Scientist: The target is a DUF3088 family protein from Bacteroidota, possibly just one domain of it, and the binder is a nanobody.

Target sequence: MALKATIHKDRLFLLNPNFKDERLGAESQFYFCPFNAMLEGVLHYYPELKDKLDITYVDFPRPRKPIIHFLGEENQGTPVLVLPSGQEHSTQLPVQQYRENRFIHGSEGIAAYLAEKYGIALIHP

Starting nanobody: EVQLVESGGGLVQAGGSLRLSCAASGSSFDWILMGWYRQAPGKQRVVVASITGDDKIYYSNSVKGRFTISRDNAKNTVYLQMNSLKPEDTAVYYCWLEDIIGNEYWGQGTQVTVSS

Structure prediction before any mutation:
Amino acid sequence: MALKATIHKDRLFLLNPNFKDERLGAESQFYFCPFNAMLEGVLHYYPELKDKLDITYVDFPRPRKPIIHFLGEENQGTPVLVLPSGQEHSTQLPVQQYRENRFIHGSEGIAAYLAEKYGIALIHP
Amino acid sequence: EVQLVESGGGLVQAGGSLRLSCAASGSSFDWILMGWYRQAPGKQRVVVASITGDDKIYYSNSVKGRFTISRDNAKNTVYLQMNSLKPEDTAVYYCWLEDIIGNEYWGQGTQVTVSS
Repeated sequence: MALKATIHKDRLFLLNPNFKDERLGAESQFYFCPFNAMLEGVLHYYPELKDKLDITYVDFPRPRKPIIHFLGEENQGTPVLVLPSGQEHSTQLPVQQYRENRFIHGSEGIAAYLAEKYGIALIHP
Repeated sequence: EVQLVESGGGLVQAGGSLRLSCAASGSSFDWILMGWYRQAPGKQRVVVASITGDDKIYYSNSVKGRFTISRDNAKNTVYLQMNSLKPEDTAVYYCWLEDIIGNEYWGQGTQVTVSS
């Protein structure tokens, strides 16, 4: 059929916590990403989202092949949400495009999309 | 799109100094981390110095005390002042940036060669 399967659910890529970052020192501490953590909190507050989303976790180092598959090498940042094919959305959302795939980078834009589509609470300003 | 252009590399005698510059161009952008990597012949690219968006600075142990990273936000430029250079500092130096959404950008690199 199609070379790549049509995405039927929003696909959310999140970053595993407890990573090291050599850019912060040879003896760097373990870290978590606050932007990914915010969306983990959203999933905790609204656990029904877990049945509505395809959630994939990636490790900190590049290459992040699961993301590259959809978005190419230049768009490996997390958190990122890939929209299903044909998904309508308001023009206020920060939707980007790579080839046939539309996506939102960043916890604030993703939270806004989830609120618009699934009716969860809005992020407090 | 962000583009990074390095300058200031060259040949210098041991004990000498060089100042590298990295000009970032493109639309205005938010970044969380900028810095310099280097790659010596036959070795992996490794971090040399970095500066966060809130001005926290890191240096690798091999350059601490000799190199200074700084920035000029008005010119969208990051600098690496390299003093007391040693032959082991010989490498291609790459400017690097990670933006607020986690995308990475790299310069083309500038050669630094330190003769004994």

Where do they meet?

Colleague: Mostly on target loops, around Arg23, Arg62 and Glu74 to Thr78, with His105 on a strand. Numbering is sequential along each chain, not by antibody convention. All structures and binding effects here are computed, not measured. Each trial is compared with the parent, the best design so far.

Scientist: Binder Glu104, in CDR3, forms a salt bridge with target Arg62. What does E104R do?

Colleague: Predicted affinity is far lower, with no reliable pose. Two positive side chains probably repel here.

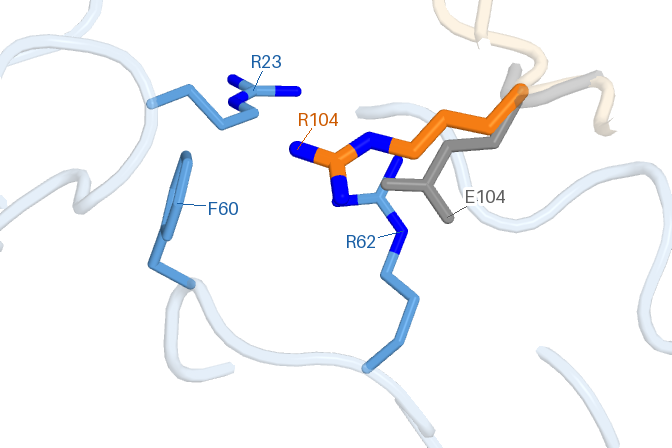
E104R with target Arg23 and Arg62; old side chains are gray, new ones orange and target residues blue. Here and below, any dashes link polar atoms that lie close in one sampled model; a bond that most other predictions lack is treated as absent in the text.

Scientist: In CDR3, Glu98 pairs with both target arginines, and Asn103 hydrogen-bonds to the backbone of target Gln76 and Gly77. What about E98K with N103H?

Colleague: The pair is predicted to be very harmful, leaving the pose uncertain. I suspect the charge reversal, though neither substitution is isolated.

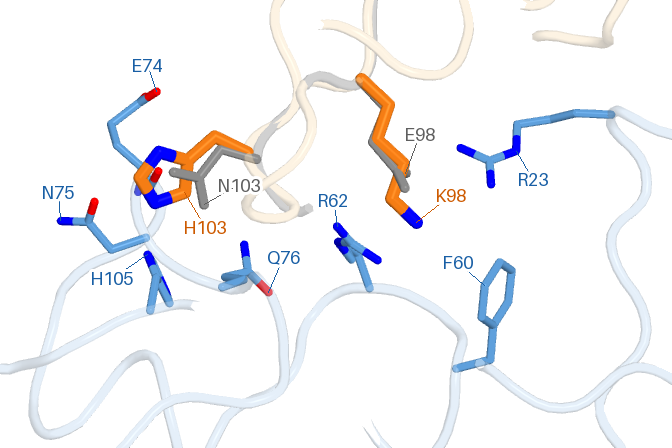
E98K and N103H with target Arg23, Arg62 and Gln76.

Scientist: CDR2's Ser50 hydrogen-bonds to target Arg23's backbone. Suppose S50R joins E98S, at that salt-bridging glutamate?

Colleague: That is a much poorer predicted binder, without a settled placement. Adding positive charge while removing negative charge plausibly disfavors Arg23.

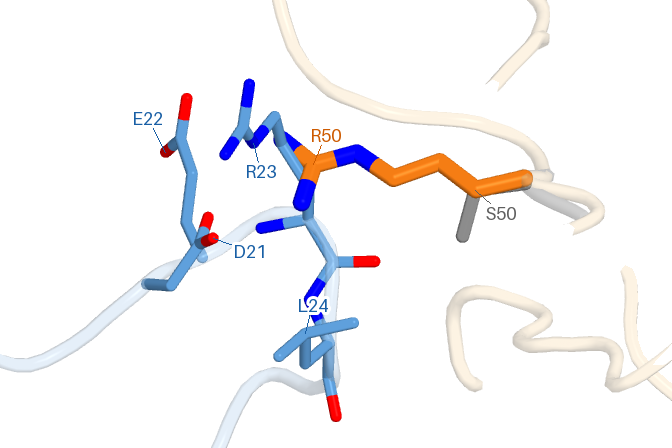
S50R with target Glu22, Arg23 and Leu24.

Scientist: In CDR3, Ile101 rests on target His105, and Gly102's backbone bonds to target Arg62. How do I101Y and G102H fare?

Colleague: They are computed to be unfavorable, with no dependable pose. Histidine may crowd the space glycine leaves open.

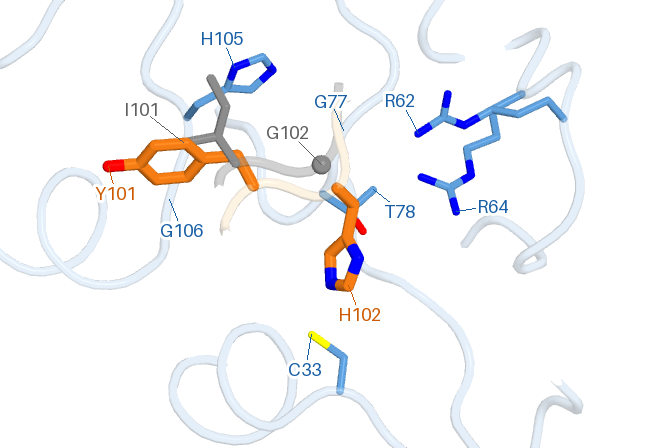
I101Y and G102H with target Arg62, Gly77 and His105.

Scientist: CDR1's Leu33 lies against target Arg23. What if L33W accompanies I101G, at the His105 contact?

Colleague: The design is less likely to bind, by the model, and its position is unclear. Either added bulk or lost packing could explain it.

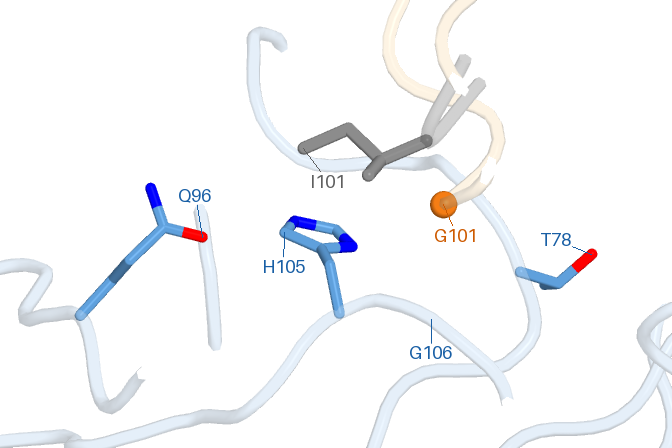
I101G with target His105 and Gly106.

Scientist: And L33Y alone, at that Arg23 contact?

Colleague: Predicted affinity is much lower, and no clear pose emerges. The space may suit leucine's shape better than a ring.

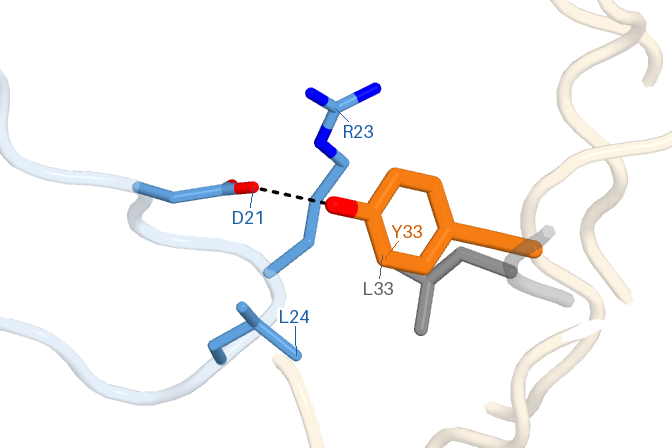
L33Y with target Arg23 and Leu24.

Scientist: What about S50R with E104Y, changing partners of target Arg23 and Arg62?

Colleague: Together they are computed to be strongly unfavorable, with no trustworthy placement. Arginine beside Arg23 is a suspect, but tyrosine could contribute.

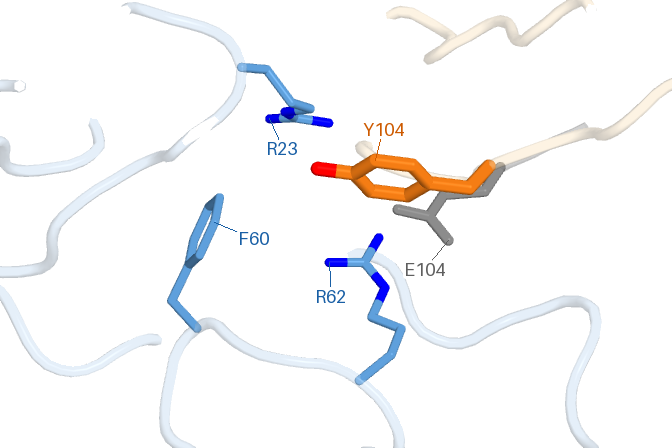
E104Y with target Arg23, Phe60 and Arg62.

Scientist: Take I101F with N103Q, at the contacts with target His105 and the Gln76–Gly77 backbone.

Colleague: This is a far better predicted binder and becomes the parent. Phe101 covers target His105 and Gly106. Gln103 keeps the backbone bonds, adds bonds to target Asn75 and Glu74's backbone, and packs against Asn75 and His105. Binder Glu1 also no longer sits near the like-charged Glu74. Greater reach probably helps, though the credit can't be divided.

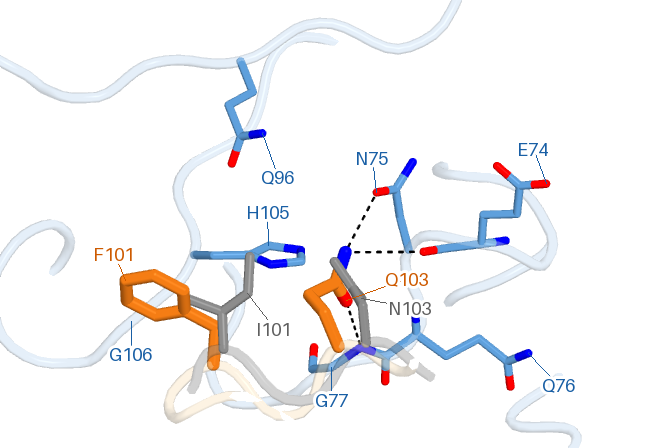
I101F and N103Q with target Glu74 to Gly77, His105 and Gly106.

Scientist: CDR2's Tyr58 touches target Leu24 and Gly25. What does Y58F do?

Colleague: It is predicted to be harmless but no improvement, so the parent stays. The ring keeps Leu24 and loses Gly25, suggesting the hydroxyl matters little.

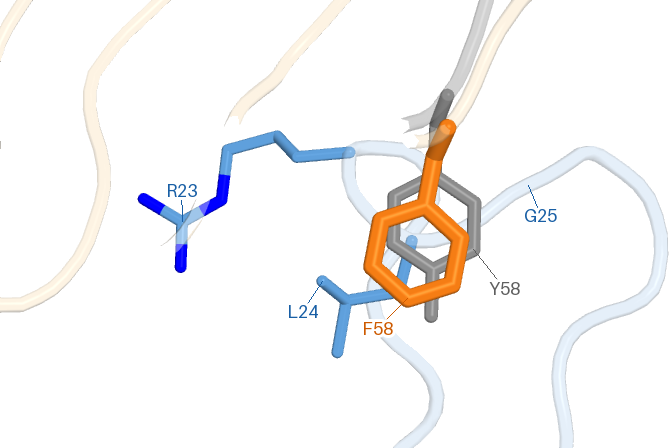
Y58F with target Leu24 and Gly25.

Scientist: Binder Leu33 now touches target Arg23 and Leu24. How about L33E?

Colleague: It is much less likely to bind, by the model, and the pose is unresolved. Despite the arginine's charge, this spot seems to need nonpolar packing.

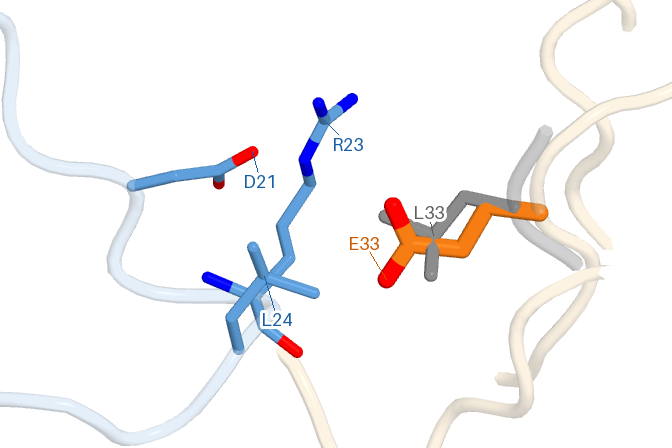
L33E with target Asp21, Arg23 and Leu24.

Scientist: And L33I with Y58R, both at residues touching target Leu24?

Colleague: Predicted affinity is far lower, with no convincing pose. Altered branching or the loss of a ring to a positive charge could be responsible.

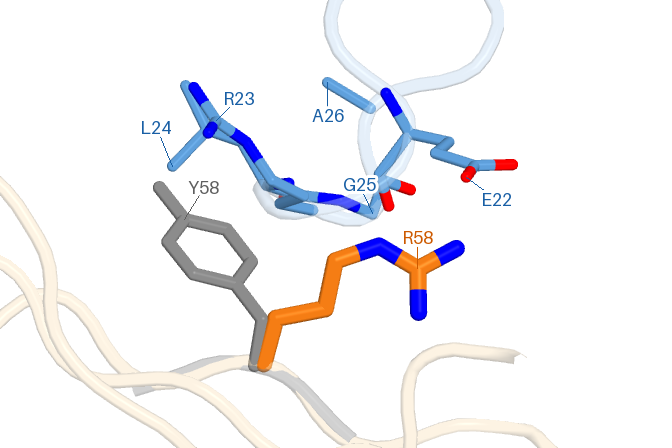
Y58R with target Arg23, Leu24 and Gly25.

Scientist: What about S50A and E104Q, at the hydrogen bond to target Arg23 and the salt bridge to Arg62?

Colleague: They are predicted to be very harmful. Ala50 makes no lasting contact, while Gln104 still touches Arg62 without the bridge. Binder Tyr37 loses Arg23, Tyr58 shifts from target Leu24 to Glu22, and Phe101 from His105 to Phe35. Losing serine's bond may let the nanobody slip.

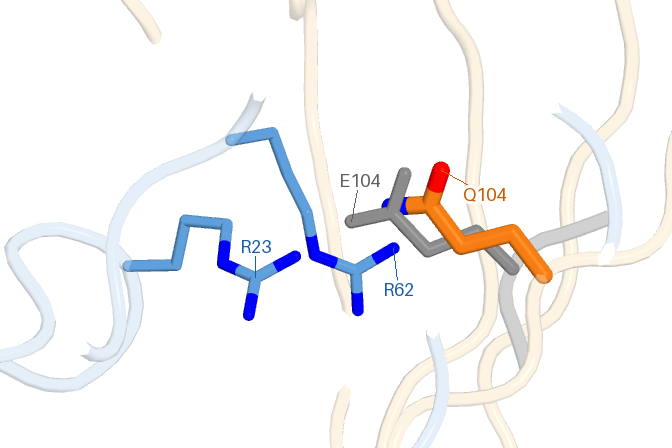
E104Q with target Arg23 and Arg62.

Scientist: And E104I alone, replacing that bridge to Arg62?

Colleague: Predicted affinity is higher, making this the parent. Ile104 packs against Arg62, and binder Tyr37 gains a hydrogen bond to target Glu22, although Glu98 also loses its Arg62 bridge. Arginine's nonpolar stem may be partner enough. This makes S50A the likelier culprit in the previous trial.

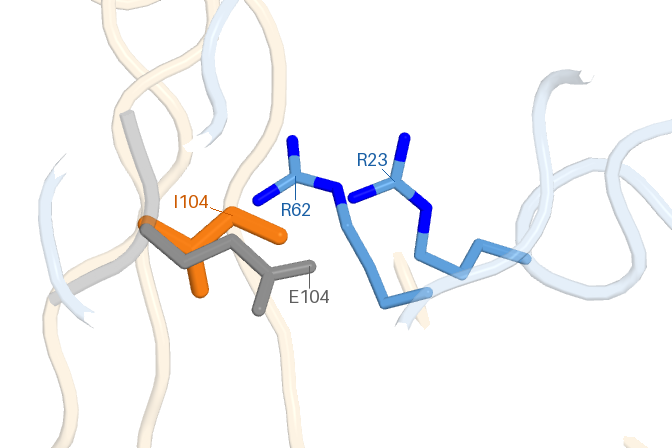
E104I with target Arg23 and Arg62.

Scientist: Next is L33G with G102W, at the packing on target Arg23 and Leu24 and the backbone bond to Arg62.

Colleague: The result is a far poorer predicted binder with an uncertain pose. It may open a gap in one place and overfill another.

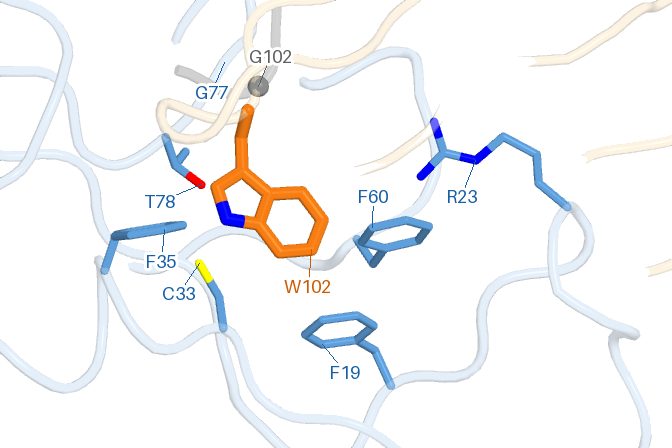
G102W with target Phe35, Gly77 and Thr78.

Scientist: CDR2's Ile57 has no regular target contact, while CDR3's Trp96 leans on target Arg23. What of I57T with W96T?

Colleague: The pair is predicted to be helpful, and both carry forward. Neither threonine consistently touches the target, so the contacts don't explain the gain.

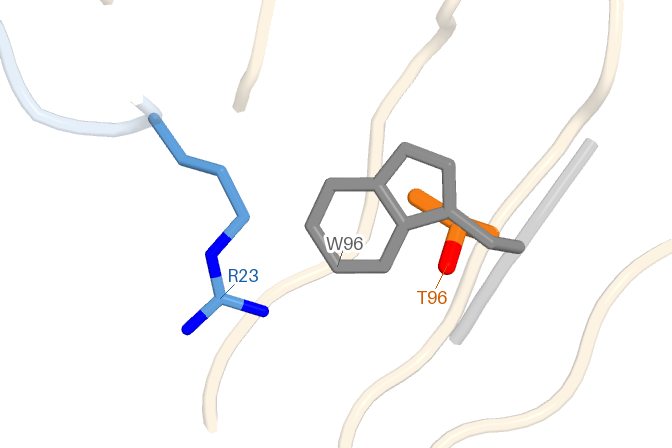
W96T with target Arg23.

Scientist: Binder Tyr58 touches target Leu24, and Glu98 pairs with Arg23. What about Y58R with E98D?

Colleague: They are computed to be highly unfavorable, without a reliable pose. Aspartate may fall short of Arg23, or arginine may replace the ring poorly.

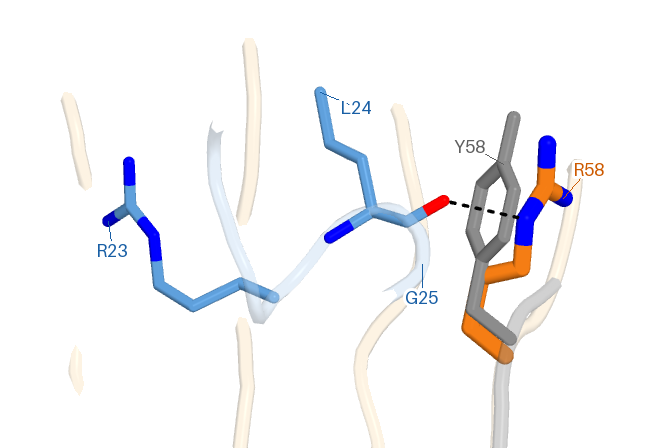
Y58R with target Arg23, Leu24 and Gly25.

Scientist: Binder Phe101 covers target His105 and Gly106, and Gly102 bonds to Arg62. How do F101I and G102A fare?

Colleague: The design is far less likely to bind, by the model. Ile101 reaches only His105, and Ala102 touches target Gly77 instead of bonding to Arg62. Binder Ile100 loses target Phe35, and Gln103 its bond to Gln76. Even a methyl group may displace this loop, though the smaller residue at 101 could share the blame.

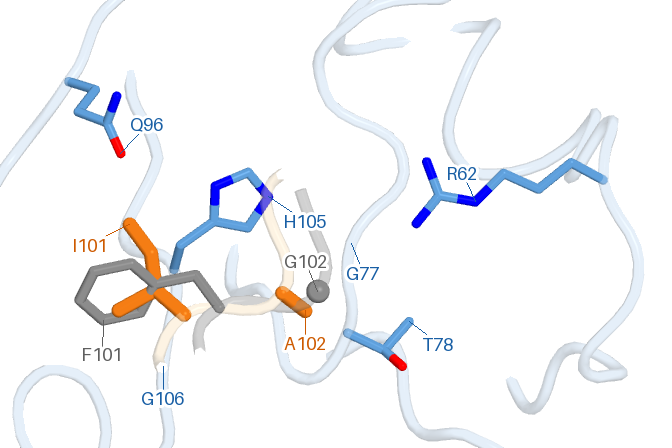
F101I and G102A with target Arg62, Gly77, His105 and Gly106.

Scientist: CDR1's Ile32 grazes target Phe35, and CDR2's Thr52 brushes Leu24. What about I32Y with T52V?

Colleague: Predicted affinity is much lower. Tyr32 skims target Arg23 and Leu24, and Val52 still only brushes Leu24. Such faint contacts don't account for the drop.

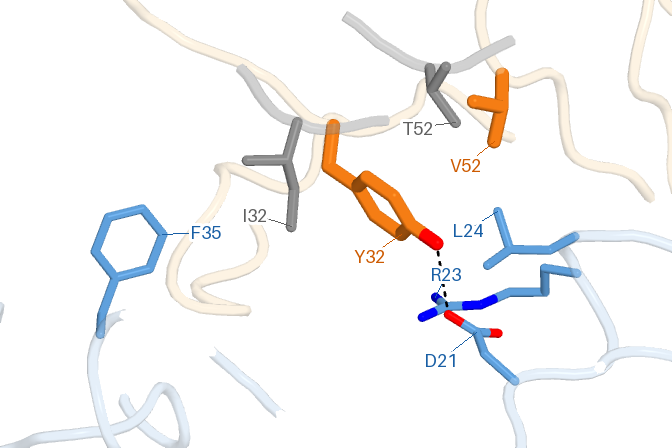
I32Y and T52V with target Arg23, Leu24 and Phe35.

Scientist: Which design is best overall?

Colleague: The one carrying I57T, W96T, I101F, N103Q and E104I, a far better predicted binder than the start, with a confidently modelled interface.

Final sequence: EVQLVESGGGLVQAGGSLRLSCAASGSSFDWILMGWYRQAPGKQRVVVASITGDDKTYYSNSVKGRFTISRDNAKNTVYLQMNSLKPEDTAVYYCTLEDIFGQIYWGQGTQVTVSS

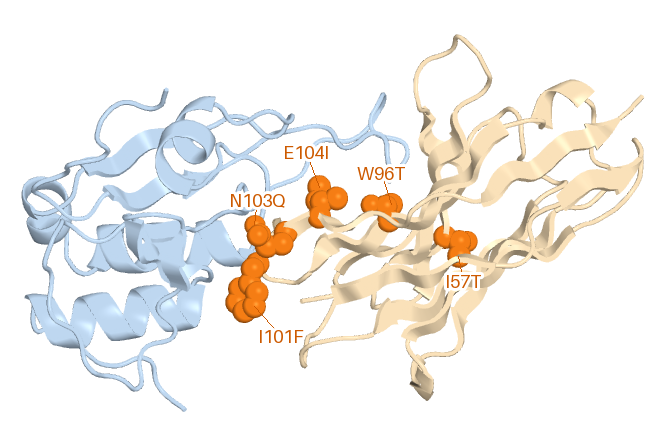
The final complex, target pale blue and binder pale orange, with side chains differing from the start as orange spheres.

Scientist: So what does this target want?

Colleague: The predictions favor surrounding target Arg23 with binder Leu33, Tyr37 and Val47 for packing, Ser50 for a backbone hydrogen bond, and Glu98 for a salt bridge. A ring at binder position 58, tyrosine or phenylalanine, suits target Leu24.

In CDR3, they favor nonpolar Ile100 on target Phe35, aromatic Phe101 on His105 and Gly106, Gly102's backbone bonding to Arg62, Gln103's long amide along the Glu74–Gly77 loop, and nonpolar Ile104 against Arg62.

They disfavor added positive charge near the target's arginines and replacing binder Leu33, Ser50, Glu98 or Gly102, though the evidence for those last three comes only from paired substitutions.